Client: What surface does this minibinder cover on the GGDEF domain-containing protein from Caldifermentibacillus hisashii?

Target: MMLDIDYFKSINDQYGHQSGNEILIQMSDLLREIVGNRGTLTRYGGEEFIIILPDVKKEEAIQMGESIRQTIENFSFYMHDNLADERKTISTKITVSIGVASAPADTDNAISLIRYADRALYLGAKRVGRNKVAEKSFLAI

Starting binder: SLDYDSEEEYAEFVQKIFANALNEQVKQGREEKALDFIDKLFDKKDFLDFLKKHYKESKAEAKKNPKDKELKQAAKDAKDNVKEMKKYIKRKNQ

Folding the sequences together gives this model.
């Protein structure tokens, strides 16, 4: 699975980069708790995450992606407004977009597996409204 | 989204992702399923060669910075990955 925080640049622009880092820490902790011992979490490129699920079929990975999306949507994140005159604690709502690809269902190649998950994220979720789980079959028109 | 200058850089990035995944499973005693998954996606010798390269680089970096506990742990983790992959290959060559 590849996961991207929706509108993360806007958080940095409105509240400062330290506020964005506070969100990333909370997101990382929440994702590690959800994934548990079923897989691994790697943060990539500031606001992107990669989840590897070695013993999970495609349908289960999609269900986990949807569970992650819903858990995050309902979670109250908090940060300090680091651009305000007086530093204040702010509660905010965050959503994520998720792309899923599976082996052997979608490919038997590691490079293609990551590439397919990335394209599902971009084309199937981010381009069509965000806050969604997409999988490779959205790319097969 | 992924932005790399070459297919070689992208391939190395992908190898690093799966090396991290292997290491987390090794630490928790669940390496066999991770190795089976890696075996489906990589040539075993090619992935072992990457793990050995990564270990050499991690060991050299830790040597340059002997007070950095995180670099020392990264080198140990890379060594453990090489060890587990070698054992896996031996099991599969029955």
């Amino acid at each position: 699975m590849m996961l991207d925080i929706d509108y993360f640049k806007s958080i940095n622009d409105q509240y400062g980069h330290q506020s964005g880092n506070e969100i990333l820490i909370q997101m990382s902790d929440l994702l590690r708790e959800i994934v548990g011992n079923r897989g691994t979490l790697t943060r990539y490129g500031g606001e992107e995450f990669i989840i590897i699920l070695p013993d999970v079929k495609k349908e289960e990975a999609i269900q986990m992606g949807e569970s992650i999306r819903q858990t995050i949507e309902n979670f109250s994140f908090y940060m300090h407004d680091n651009l305000a005159d007086e530093r204040k604690t702010i509660s905010t709502k965050i959503t994520v977009s998720i792309g899923v690809a599976s082996a052997p269902a979608d490919t038997d190649n590691a490079i293609s597996l990551i590439r397919y998950a990335d394209r599902a994220l971009y084309l199937g979720a981010k381009r069509v409204g965000r806050n969604k789980v997409a999988e490779k079959s959205f790319l097969a028109i | 989204s992924l932005d790399y200058d070459s297919e070689e850089e992208y391939a190395e990035f992908v190898q690093k992702i799966f090396a991290n995944a292997l290491n987390e499973q090794v630490k928790q005693g669940r390496e066999e399923k991770a190795l089976d998954f890696i075996d489906k996606l990589f040539d075993k010798k090619d992935f072992l060669d990457f793990l050995k390269k990564h270990y050499k680089e991690s060991k050299a970096e830790a040597k340059k910075n002997p007070k950095d506990k995180e670099l020392k742990q990264a080198a140990k983790d890379a060594k453990d990955n090489v060890k587990e992959m070698k054992k896996y290959i031996k099991r599969k060559n029955q």

Consultant: Two binder helices lie across a largely nonpolar patch, formed by the target's strands (T40, Y44, I50, I52), a helix (A110 to R115) and neighboring loops. All structures here are models, so every effect on binding is a prediction rather than a measurement.

Client: What does the binder mutant A11Y+L41A do?

Consultant: A11 grazes target I111, while L41 touches target D108, N109, A110 and L113 and shares a backbone hydrogen bond with A110. The pair is predicted to be neutral, so the starting design remains the current lead. Y11 rests on I111, and A41 touches A110 and I111 without that bond. Gains may offset losses.

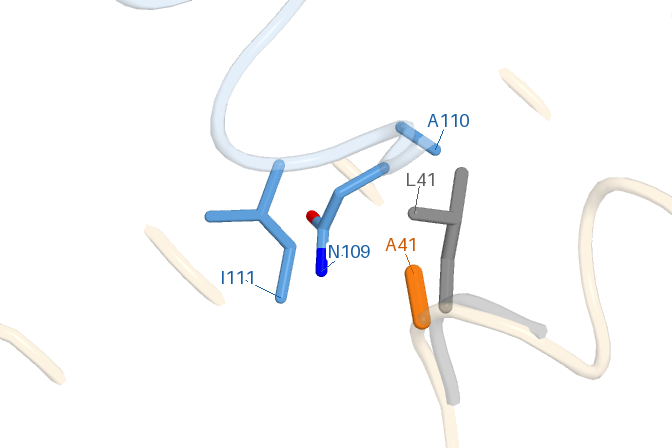
L41A near target N109, A110 and I111, with the old binder laid onto the new pose (old side chain gray, new orange, target residues blue). Each close-up shows one of several predicted models, with close polar atoms joined by dashes; the discussion ignores those that don't recur across predictions.

Client: And F18G+Q25H?

Consultant: F18 lies against target I52, A110 and I114; Q25 skims N37, G39 and T40. This mutant ranks lower and is dropped. H25 reaches target G39 and P54, but G18 has no lasting contact, so the missing ring probably leaves a hydrophobic gap.

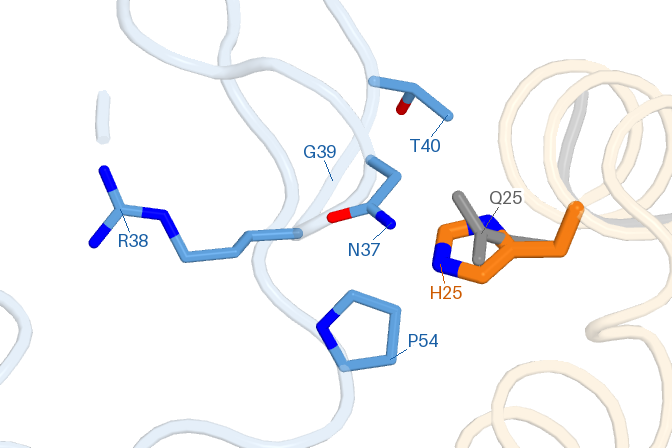
Q25H beside target N37, R38, G39, T40 and P54.

Client: What about E7R+Q25L?

Consultant: E7 forms a salt bridge with target R115, and Q25 only brushes the surface. The ranking hardly moves, and neither is kept. R7 puts a positive charge near R115, a likely cost that L25 may offset by touching target T40.

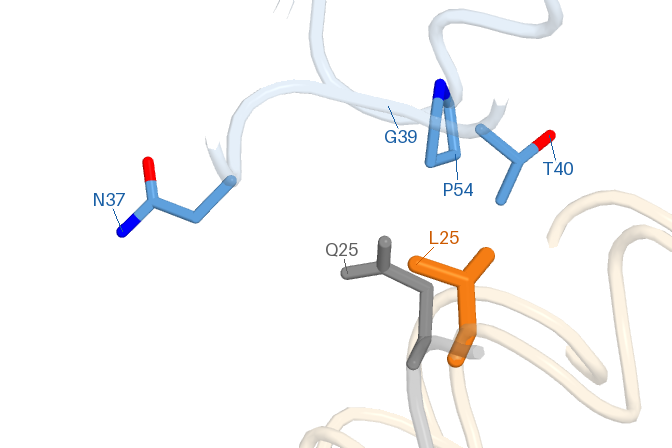
Q25L with target N37, G39, T40 and P54.

Client: How does N20H+Q28R fare?

Consultant: N20 has marginal contact with target T42, as does Q28 with N37. The pair is computed to be favorable and becomes the current lead. H20 settles against T42, while R28 meets N37 and hydrogen-bonds to the target's G39 backbone. Either larger side chain may help by spanning a gap.

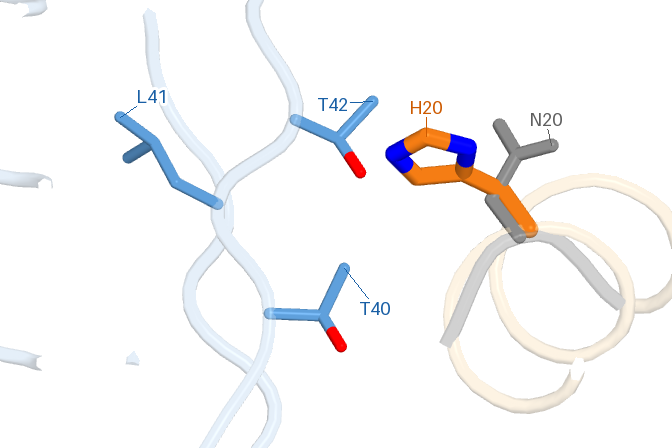
N20H next to target T40, L41 and T42.

Client: What happens with Y10F+Q25M?

Consultant: Y10 touches target I111 and R115 and hydrogen-bonds to the R115 backbone; Q25, in this lead, bonds to the G39 backbone. The substitutions are expected to enhance affinity, and both carry forward. F10 contacts target I111, I114 and R115, and M25 covers G39, T40 and P54. Nonpolar packing seems worth more here than the lost hydrogen bonds.

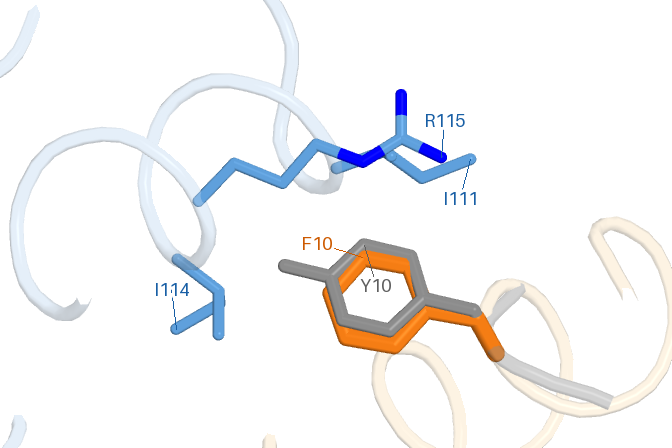
Y10F among target I111, I114 and R115.

Client: And Y4R+A34R?

Consultant: Y4 hydrogen-bonds to target R115, and A34 just reaches P54. The combination is predicted to be deleterious and is set aside. R4 only grazes target Y44, R34 finds no steady partner, and binder K33 loses its salt bridge to target D55. Arginine may be poorly suited to the nonpolar surface by P54.

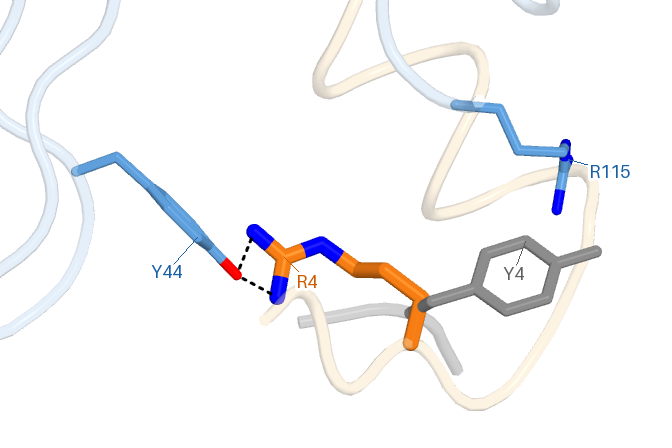
Y4R with target Y44 and R115.

Client: What does F10H+M25I do?

Consultant: F10 sits against target I111, I114 and R115, and M25 spans G39, T40 and P54. The mutant ranks lower than the current lead. H10 keeps those neighbors and hydrogen-bonds to the I111 backbone, but I25 retains only T40. A more polar ring, a shorter reach or both could be responsible.

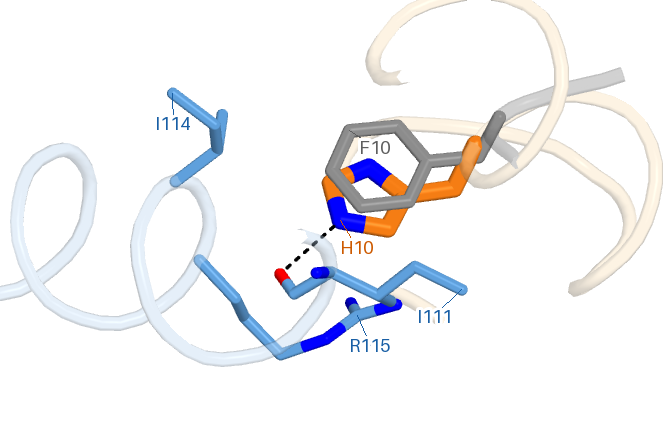
F10H beside target I111, I114 and R115.

Client: How about S1G+F10Y?

Consultant: S1 makes a backbone hydrogen bond to target E48, and F10's contacts include I114. This pair is computed to be unfavorable, so the lead stands. G1 only skims target E48 and D118; Y10 regains its bond to R115 but loses I114. That fits a preference for phenylalanine, though S1G may contribute.

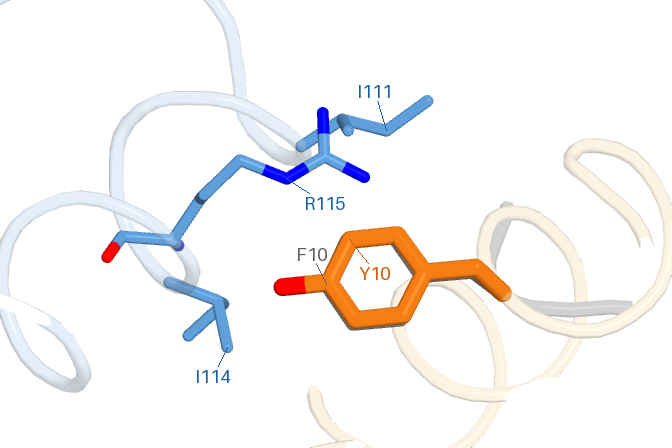
F10Y against target I111, I114 and R115.

Client: And A34M+K40M?

Consultant: A34 lightly touches target P54, and K40 scarcely meets D108. Together the substitutions are predicted to be beneficial, giving a new current lead. M34 reaches target I52 and P54, M40 lies on A103 and P104, and binder F37 gains target L113. The flexible, nonpolar methionines plausibly extend the hydrophobic interface.

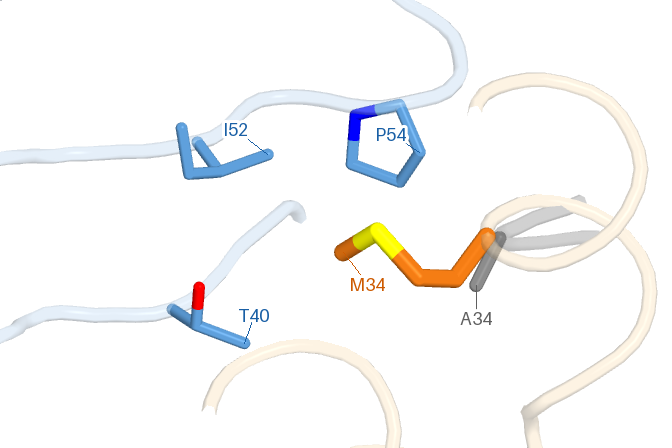
A34M near target T40, I52 and P54.

Client: What comes of I17V+R28Q?

Consultant: I17 rests on target I50 and I52, and R28 bonds to the G39 backbone. Affinity is expected to stay about the same, and the lead is unchanged. V17 keeps both contacts, while Q28 has no stable one. Binder R30 gains a bond to the target's N37 backbone, which may compensate.

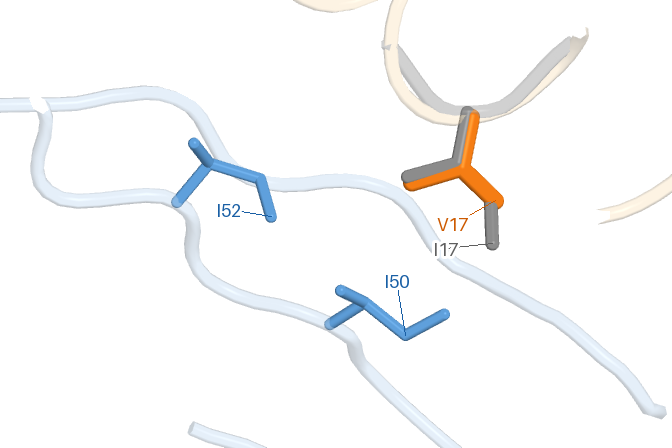
I17V with target I50 and I52.

Client: What about I17F+L41F?

Consultant: I17 contacts target I50 and I52, while L41 nestles by D108, N109, A110 and L113. The mutant ranks far lower and is discarded. Both rings touch additional target residues, but the backbone bond to A110 disappears, and binder F13 and F18 lose target I50 and I114, respectively. The extra bulk probably displaces neighboring side chains.

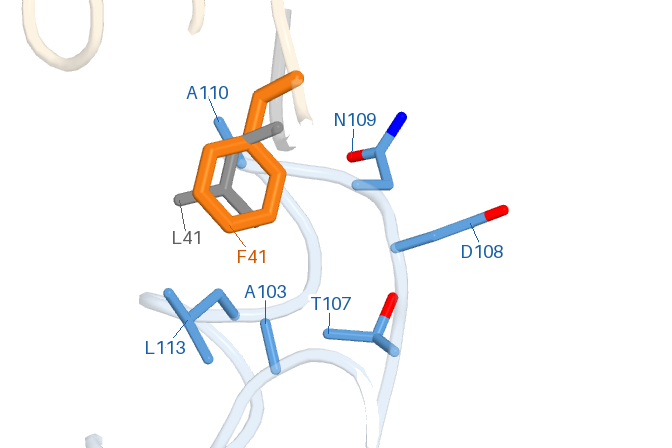
L41F among target A103, T107, D108, N109, A110 and L113.

Client: And F18L+F37Y?

Consultant: F18 touches target I52 and I114; F37 touches I52, P54 and L113. The pair is expected to reduce affinity sharply, so both phenylalanines stay. L18 merely brushes target A110, and Y37 loses L113. Leucine may underfill its space, and the added hydroxyl may sit badly in nonpolar surroundings.

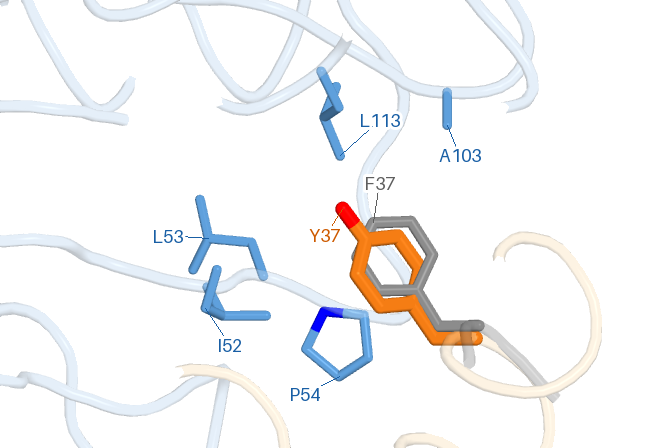
F37Y beside target I52, L53, P54, A103 and L113.

Client: How does R30Q+M40Q fare?

Consultant: R30 leans on target N37, and M40 on A103 and P104. The change is predicted to be neutral and is not adopted. Both glutamines make only faint contact, suggesting that these positions are tolerant and that M34 may matter more than M40.

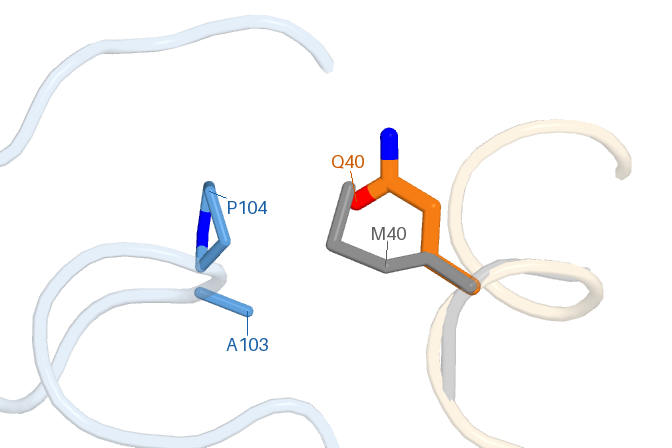
M40Q near target A103 and P104.

Client: What happens with K33E+M34P?

Consultant: K33 touches target P54 and forms a salt bridge with D55; M34 covers I52 and P54. This mutant is computed to be unfavorable and is dropped. E33 brings a negative charge against D55, and P34 hardly reaches P54. Repulsion, lost packing and proline's tendency to disrupt helices are all plausible causes.

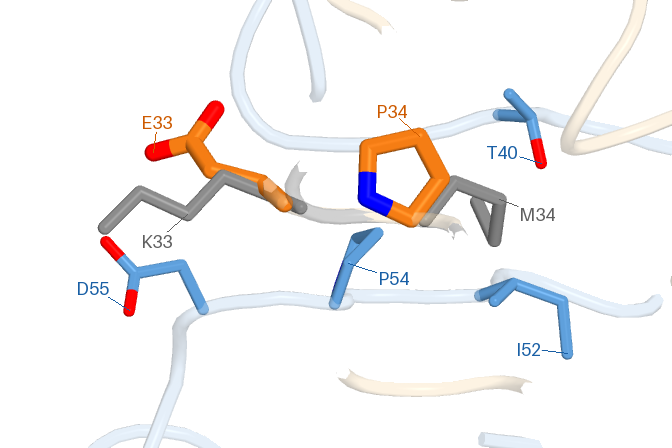
K33E+M34P with target T40, I52, P54 and D55.

Client: And M34R+M40I?

Consultant: M34 meets target I52 and P54, and M40 meets A103 and P104. Replacing them is predicted to be strongly deleterious, so both remain. R34 only skims target D55, I40 grazes A103 and D108, and binder H20 and M25 also lose contacts. The disturbance seems to spread to the other helix.

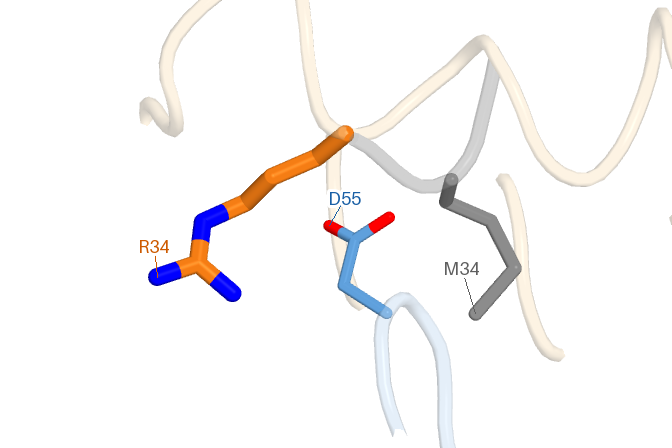
M34R near target D55, with the old binder laid onto the new pose.

Client: What does A11L+V14I do?

Consultant: A11 contacts target I111, and V14 contacts A110, I111 and I114. The mutant ranks level with the current lead, which stays. The larger side chains meet the same partners, so their added size apparently offers little.

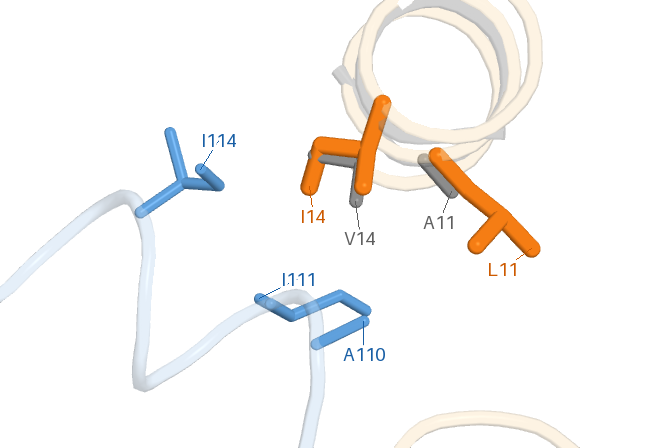
A11L+V14I against target A110, I111 and I114.

Client: How about F13Y+F18I?

Consultant: F13 lies on target Y44 and I50, and F18 on I52 and I114. The pair is computed to be highly unfavorable. Y13 loses I50, I18 scarcely reaches I52, and binder L41 loses its backbone bond to target A110. Position 18 again appears to need its ring, although it never changes alone.

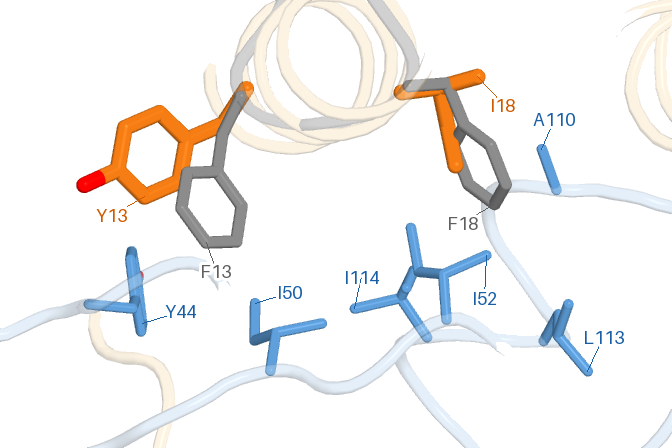
F13Y+F18I with target Y44, I50, I52, A110, L113 and I114.

Client: Which design is best overall?

Consultant: The binder carrying Y10F+N20H+Q25M+Q28R+A34M+K40M ranks far higher than the start, and its interface is predicted with confidence.

Final binder: SLDYDSEEEFAEFVQKIFAHALNEMVKRGREEKMLDFIDMLFDKKDFLDFLKKHYKESKAEAKKNPKDKELKQAAKDAKDNVKEMKKYIKRKNQ

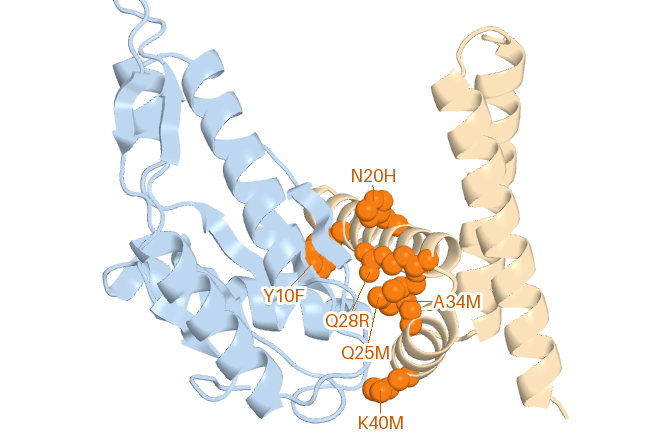
The whole final complex, with the target pale blue, the binder pale orange and side chains that differ from the start as orange spheres.

Client: So what does this target want from a binder?

Consultant: The substitutions come in pairs, so individual preferences are inferred. The predictions favor a nonpolar center: phenylalanines at binder positions 10, 13, 18 and 37 over target I50, I52, P54 and the I111 to I114 stretch, with modest aliphatic side chains at 14, 17 and 41. They also favor methionines at 25 and 34 near target P54, histidine at 20 by T42, and a positive charge at 33 facing D55. Binder positions 11, 28, 30 and 40 look more tolerant. The changes to avoid appear to be shrinking F18, adding polarity to the central rings, crowding 17 and 41 with aromatics, and placing an acid at 33 or arginine or proline at 34.